Designing a small helical binder for LppV

The surface we want to cover is a face of strands, bordered by loops, on the lipoprotein LppV from Mycobacteriaceae. It mixes aromatic and aliphatic side chains with charged ones, and our 66-residue minibinder lays its first and third helices across it.

Here is the target: MKNPYQPTDPAEAANATARLKMMPSLEETEAQLKETIEQIGAKASSLVPSLVWTWHREPSRAGCTPPYEQSDGQLVLMPNYVSDIPIPENSWKPVFEIARDAAAKLGANSIQVFRDSPDNHDVEFFNETGTSIRLGTQKAALISGSTGCRLPRDKK

And here is the starting binder: DERREVFRFKRFYEEIVEFLKENKIKAGELKVEDMEKLIKYLEESGVSPSHKQVFRKEFDFLIELE

Predicted structure:
Amino acid sequence: MKNPYQPTDPAEAANATARLKMMPSLEETEAQLKETIEQIGAKASSLVPSLVWTWHREPSRAGCTPPYEQSDGQLVLMPNYVSDIPIPENSWKPVFEIARDAAAKLGANSIQVFRDSPDNHDVEFFNETGTSIRLGTQKAALISGSTGCRLPRDKK
Amino acid sequence: DERREVFRFKRFYEEIVEFLKENKIKAGELKVEDMEKLIKYLEESGVSPSHKQVFRKEFDFLIELE
């Protein structure tokens, strides 16, 4: 059975909008996220020189999801930062720790593990504001992320 | 397990479970052609444009990883 999504309660929506005004701008958050992803890649390459990272596609903007959908907020979805060579199993733990530590600096201290078996790992670091870093390795190695909902600079 | 795979999509969990069931697709075996079908399925369910973009990003990650 398919249900249409319901709008956020007005009081909750107002509180959510007020929280956005207290956060960094979308542009600042996107820049921090891009730099963080690139730093994870660079540190991983220092451990495993065969890892060479390239961005696949461009970042995209989307309107926010509940409870922010009625605000002027937007979110940036980063493309994948890709190495055609996967992270070797004996390097997974140190690369995971690099990503975890980098995500923690953005306040993304929660973790969801989707896959955790030999040569097949996929994890996400995230927080309540929607900032996320995703790290995966199987046939390729990928770093990605999203800003979470933020106000564009001209809407703050 | 398959519940864990579908859970990765978070906001679309029930819709994706139903799509996979109707099309007899295992969660870890989605292909690019399945993604376009699923996007169309979600649009017909009234999913907003921003949810569609988030889903497409999640799916692109899995496709390139696998």

Every structure and binding outcome here comes from a predictive model, and none has been measured.

Our first mutant combines L38F, E58Y and F61I. The binder's Leu38, in the second helix, has no steady target contact. On the third helix, Glu58 forms a salt bridge with target Arg134 but sits near the like-charged Glu124, while Phe61 rests against target Arg134, Leu142 and Ser144. This mutant is predicted to bind far better. Tyr58 lies against target Phe114 and hydrogen-bonds to Glu124, and Ile61 still touches target Arg134 and Leu142. Trading repulsion for a hydrogen bond probably helps, though we cannot credit any swap alone. All three carry forward into the best design so far.

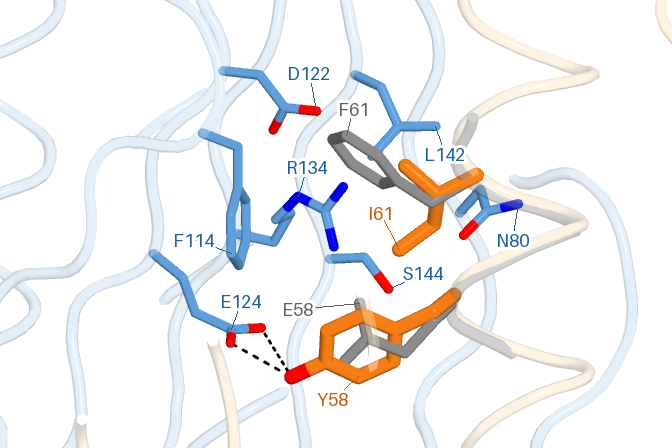
F61I and E58Y, with old side chains gray, new ones orange, and target residues including Phe114, Glu124 and Arg134 blue. Throughout, dashed lines are the polar contacts of just the one model drawn; the text goes by what most predictions agree on, which may be fewer bonds.

Next come K57R, D60S and I61L, all on the third helix. The binder's Lys57 hydrogen-bonds to target Met78, Asn80 and Ser144, its Asp60 pairs with target Arg57, and its Ile61 touches target Arg134 and Leu142. The combination is computed to be strongly unfavorable. The binder cannot be placed reliably, so there are no new contacts to explain why.

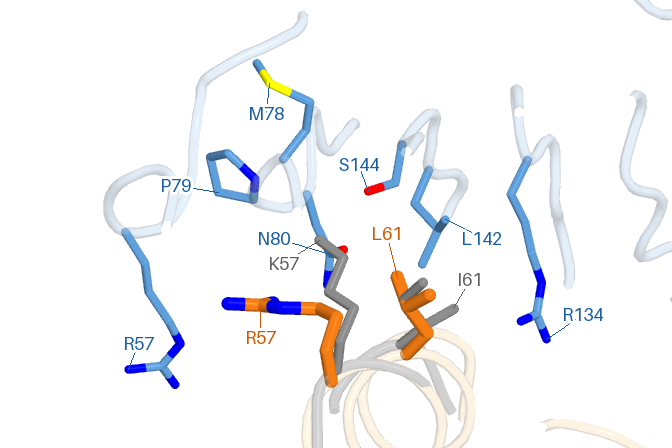
K57R and I61L, with target Met78, Asn80, Arg134 and Leu142.

Now consider F9V with D60Y. Phe9, on the first helix, touches target Glu124, Phe126 and Gly130, and Asp60 has its salt bridge. Predicted binding is about the same, so we keep neither. Val9 meets target Gln112, Phe114 and Phe126, while Tyr60 hydrogen-bonds to target Arg57, perhaps making up for what is lost.

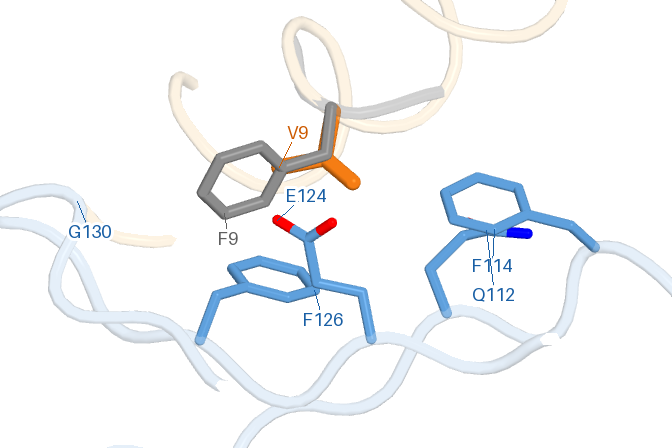
F9V, with target Gln112, Phe114 and Phe126.

Another mutant carries V6A, S50N and I61M. Val6 leans on target Phe126, Ser50 hydrogen-bonds to the backbone of target Gly63, and Ile61 sits against target Arg134 and Leu142. These swaps are expected to reduce affinity. Asn50 and Met61 keep the same partners, but Ala6 hardly reaches Phe126, which may contribute.

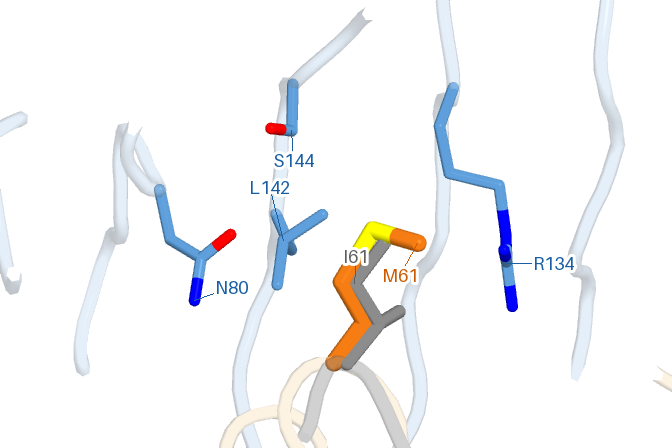
I61M, with target Arg134 and Leu142.

What about K10F, Q53H and L65F? Lys10 touches target Gln112, and Gln53 hydrogen-bonds to the backbone of target Arg61. Leu65, at the end of the third helix, nestles against target Gly136, Thr137 and Leu142, with backbone hydrogen bonds to Lys139 and Ala140. The mutant is predicted to bind far worse, and no dependable arrangement emerges to tell us which swap is responsible.

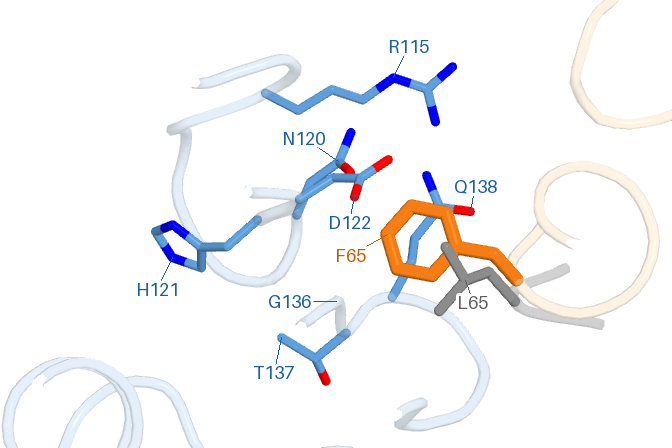
L65F, with target Asp122, Gly136 and Thr137.

We turn to Y13N, D60M and E66A. Tyr13 rests on target Phe114 and hydrogen-bonds to Arg115, Asp60 engages target Arg57 and Asn80, and the terminal Glu66 only grazes the target. We expect a large drop in affinity. Asn13 still touches Phe114 and bonds to target Arg134, but Met60 scarcely reaches its old partners. Losing the aromatic ring, or the polar bonds at position 60, could be the cost.

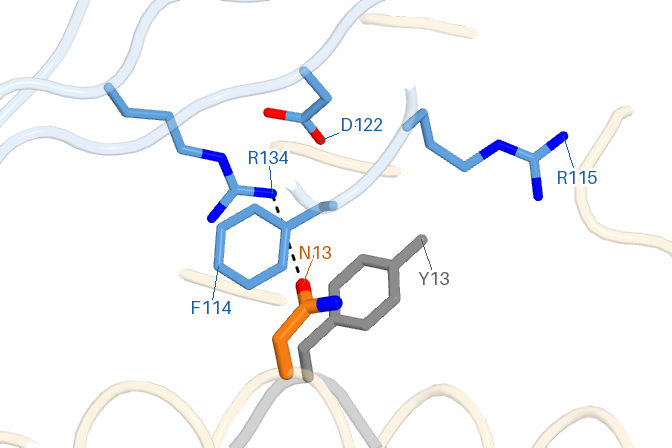
Y13N, with target Phe114, Arg115 and Arg134.

The next swaps are E2Q, H51F and L65Y. Glu2 has no steady partner, His51 touches target Tyr5 and Thr65, and Leu65 lies beside target Gly136. Together they are computed to be very unfavorable. Gln2 bonds to target Ser110 and Phe51 adds target Pro66, but Tyr65 loses target Leu142 and the backbone hydrogen bonds. The larger ring may displace the helix end.

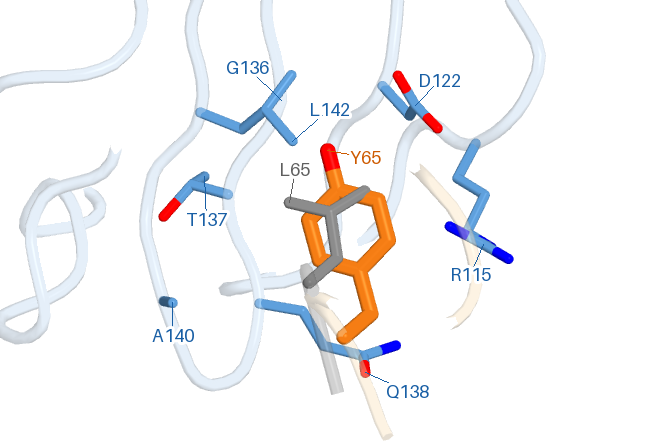
L65Y, with target Asp122, Gly136, Gln138 and Leu142.

E2D and R8L both change the first helix, where Glu2 is unengaged and Arg8 just brushes target Pro66. Expected affinity hardly moves, and neither is kept. The new side chains find no lasting partner, which probably explains it.

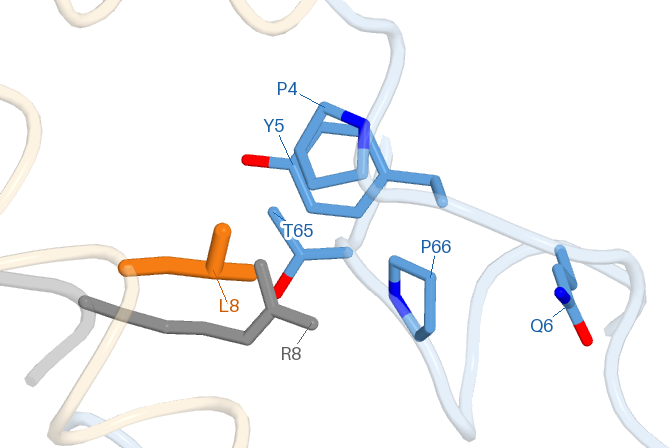
R8L, with target Tyr5, Thr65 and Pro66.

Staying on that helix, take V6G and F9L. Both old residues touch target Phe126, and Phe9 also reaches Glu124 and Gly130. This mutant is predicted to bind better and becomes the best design so far. The backbone of Gly6 hydrogen-bonds to target Gln112, Leu9 retains Glu124 and Phe126, and the binder's Glu2 now meets target Asn127 and Glu128. Smaller side chains may let the helix settle closer, although the earlier mutants with Ala6 or Val9 suggest that shrinking is not enough in itself.

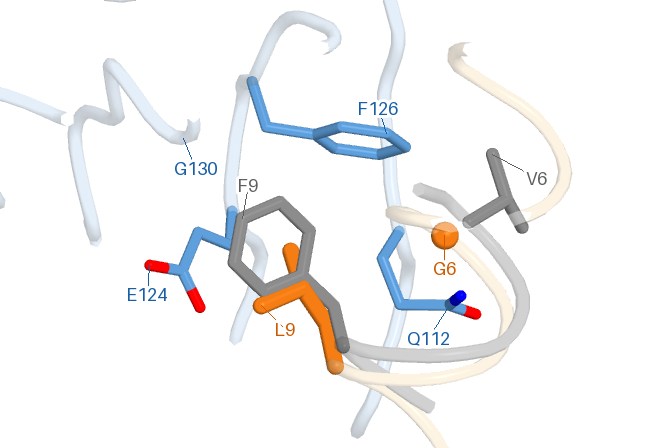
F9L and V6G, with target Gln112, Glu124 and Phe126.

On this new background we try E2P, Q53W and Y58H. Glu2 now hydrogen-bonds to target Ser110, Gln53 to target Arg61, and Tyr58 to target Glu124. The set is expected to reduce affinity sharply. Those bonds disappear, as does the one from Gly6, and His58 leaves target Phe114 and bonds to Arg134. The damage may well be shared between both helices.

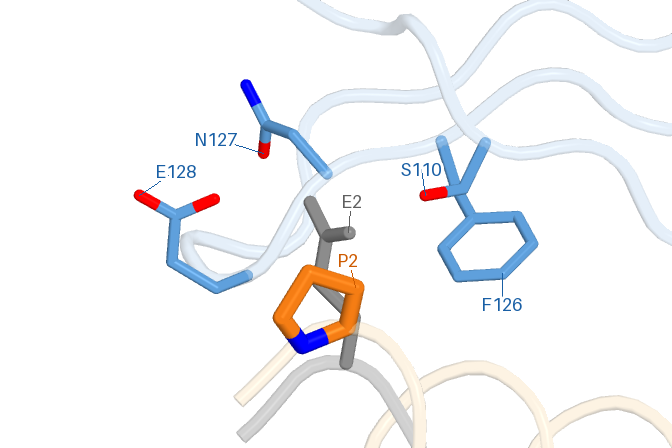
E2P, with target Ser110, Asn127 and Glu128.

Then come E2D, L9F and Q53Y. Glu2 reaches target Ser110, Asn127 and Glu128, Leu9 touches target Glu124 and Phe126, and Gln53 holds the target's backbone. Binding is predicted to be worse. Phe9 keeps the same partners, but Asp2 loses contact, and the hydrogen bonds from positions 6 and 53 vanish. Aspartate seemed harmless while position 2 was idle, but may be too short now.

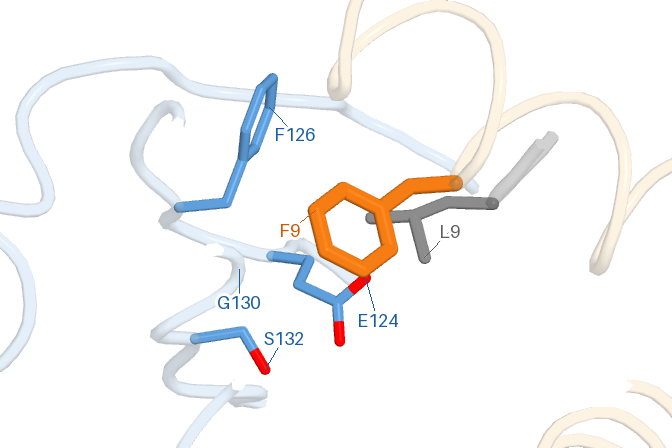
L9F, with target Glu124 and Phe126.

F7Y and S48K alter a first-helix residue and a loop residue, neither in steady contact with the target. The pair is computed to be highly unfavorable. The replacements make no steady contact either, yet the binder's Gly6, Arg8 and Gln53 lose their hydrogen bonds. Local contacts do not explain this.

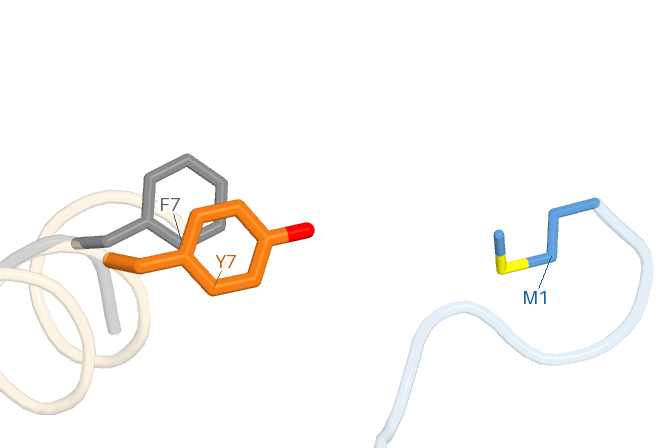
F7Y, with target Met1.

Our next mutant has R8F and G28H. In the best design so far, Arg8 hydrogen-bonds to target Thr65, while Gly28 lies in a loop with no target partner. It is predicted to bind much worse. Phe8 touches Thr65 but its ring cannot supply that bond, the binder shifts, and Glu2 loses its partners. The missing bond or a less accommodating loop might be responsible.

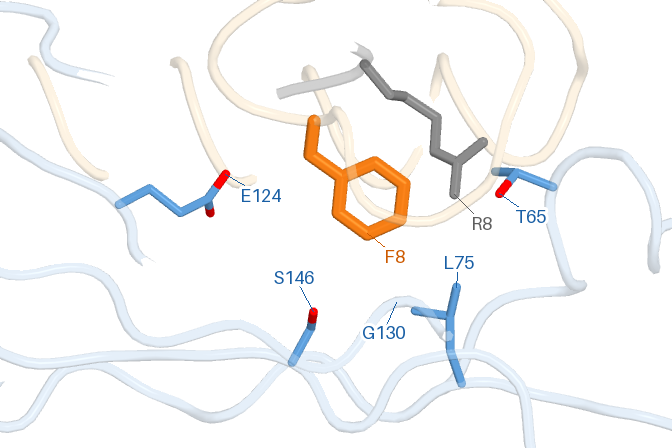
R8F, with target Thr65 and Leu75, and the old binder overlaid on the new pose.

Now take F7Y with S50N and L62M. Phe7 has no steady contact, Ser50 bonds to target Gly63, and Leu62 skims target Asp122 and Arg134. Affinity is expected to fall steeply. Asn50 bonds to the backbone of target Cys64 instead, Met62 remains marginal, and the binder moves. Both mutants containing Tyr7 fare poorly, as do both with Asn50, but neither swap is tested alone.

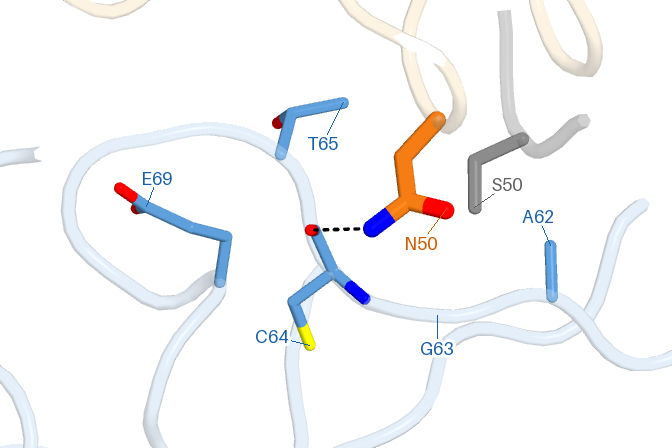
S50N, with target Gly63, Cys64 and Thr65.

L62F and L65I replace the lightly engaged Leu62 and the Leu65 that sits against target Gly136, Thr137 and Leu142. The computed result is strongly unfavorable. Phe62 meets target Arg115, Ile65 loses the backbone bond to target Ala140, and the binder shifts, detaching Glu2. Changing shape at one end of the interface seems to disturb the other.

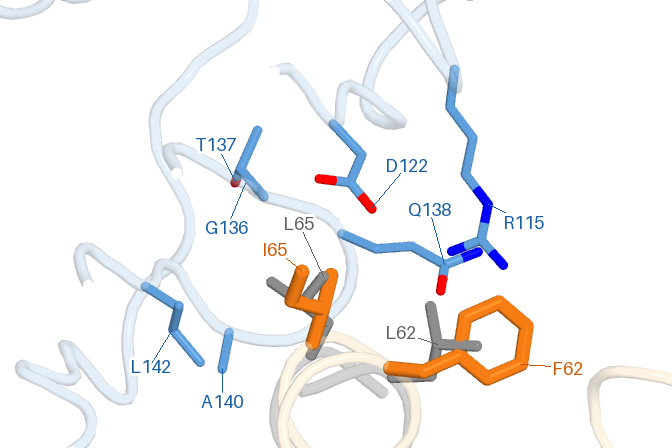
L65I and L62F, with target Arg115, Ala140 and Leu142.

Consider also Y58F, I61Q and L65M. Tyr58 touches target Phe114 and bonds to Glu124, while Ile61 and Leu65 share target Leu142. This mutant is predicted to bind far worse. Gln61 gains hydrogen bonds to target Asn80, Arg134 and Ser144, and Met65 preserves leucine's contacts, but Phe58 loses Glu124 and the binder shifts. The missing hydroxyl may matter, as may the cost of burying a polar glutamine.

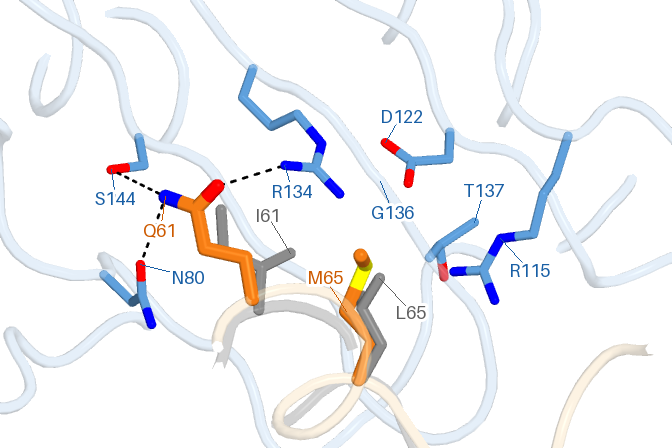
L65M and I61Q, with target Asn80, Arg134, Gly136 and Ser144.

The best design overall therefore carries V6G, F9L, L38F, E58Y and F61I. It is predicted to bind far better than the start, with a confidently modelled interface.

Its sequence is: DERREGFRLKRFYEEIVEFLKENKIKAGELKVEDMEKFIKYLEESGVSPSHKQVFRKYFDILIELE

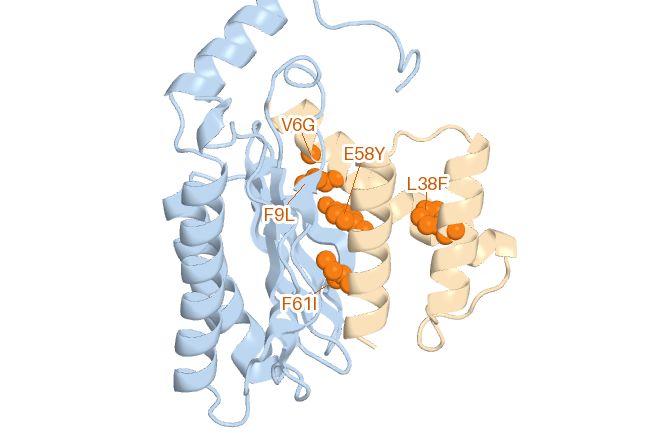
The final complex, with the target pale blue, the binder pale orange, and side chains that differ from the start as orange spheres.

So what does this target want? On the binder's third helix, the predictions favor tyrosine at 58, offering a ring to target Phe114 and a hydroxyl to Glu124, with aliphatic Ile61 and Leu65 against target Leu142. Around these, they favor keeping Ser50 and Gln53 for the target's backbone, and Lys57, Asp60 and Glu64 for the polar patch around target Arg57 and Asn80, although a mutant with tyrosine at 60 is tolerated.

On the first helix, they favor Gly6 together with Leu9 near target Gln112 and Phe126, a glutamate at 2 to reach target Ser110, Arg8 for target Thr65, and Tyr13 over target Phe114. They count against mutants that replace Leu65, put rings at 53 or shift the binder, and they warn that residues without target contacts are not automatically free to change. Because the swaps come in groups, each of these preferences remains an inference.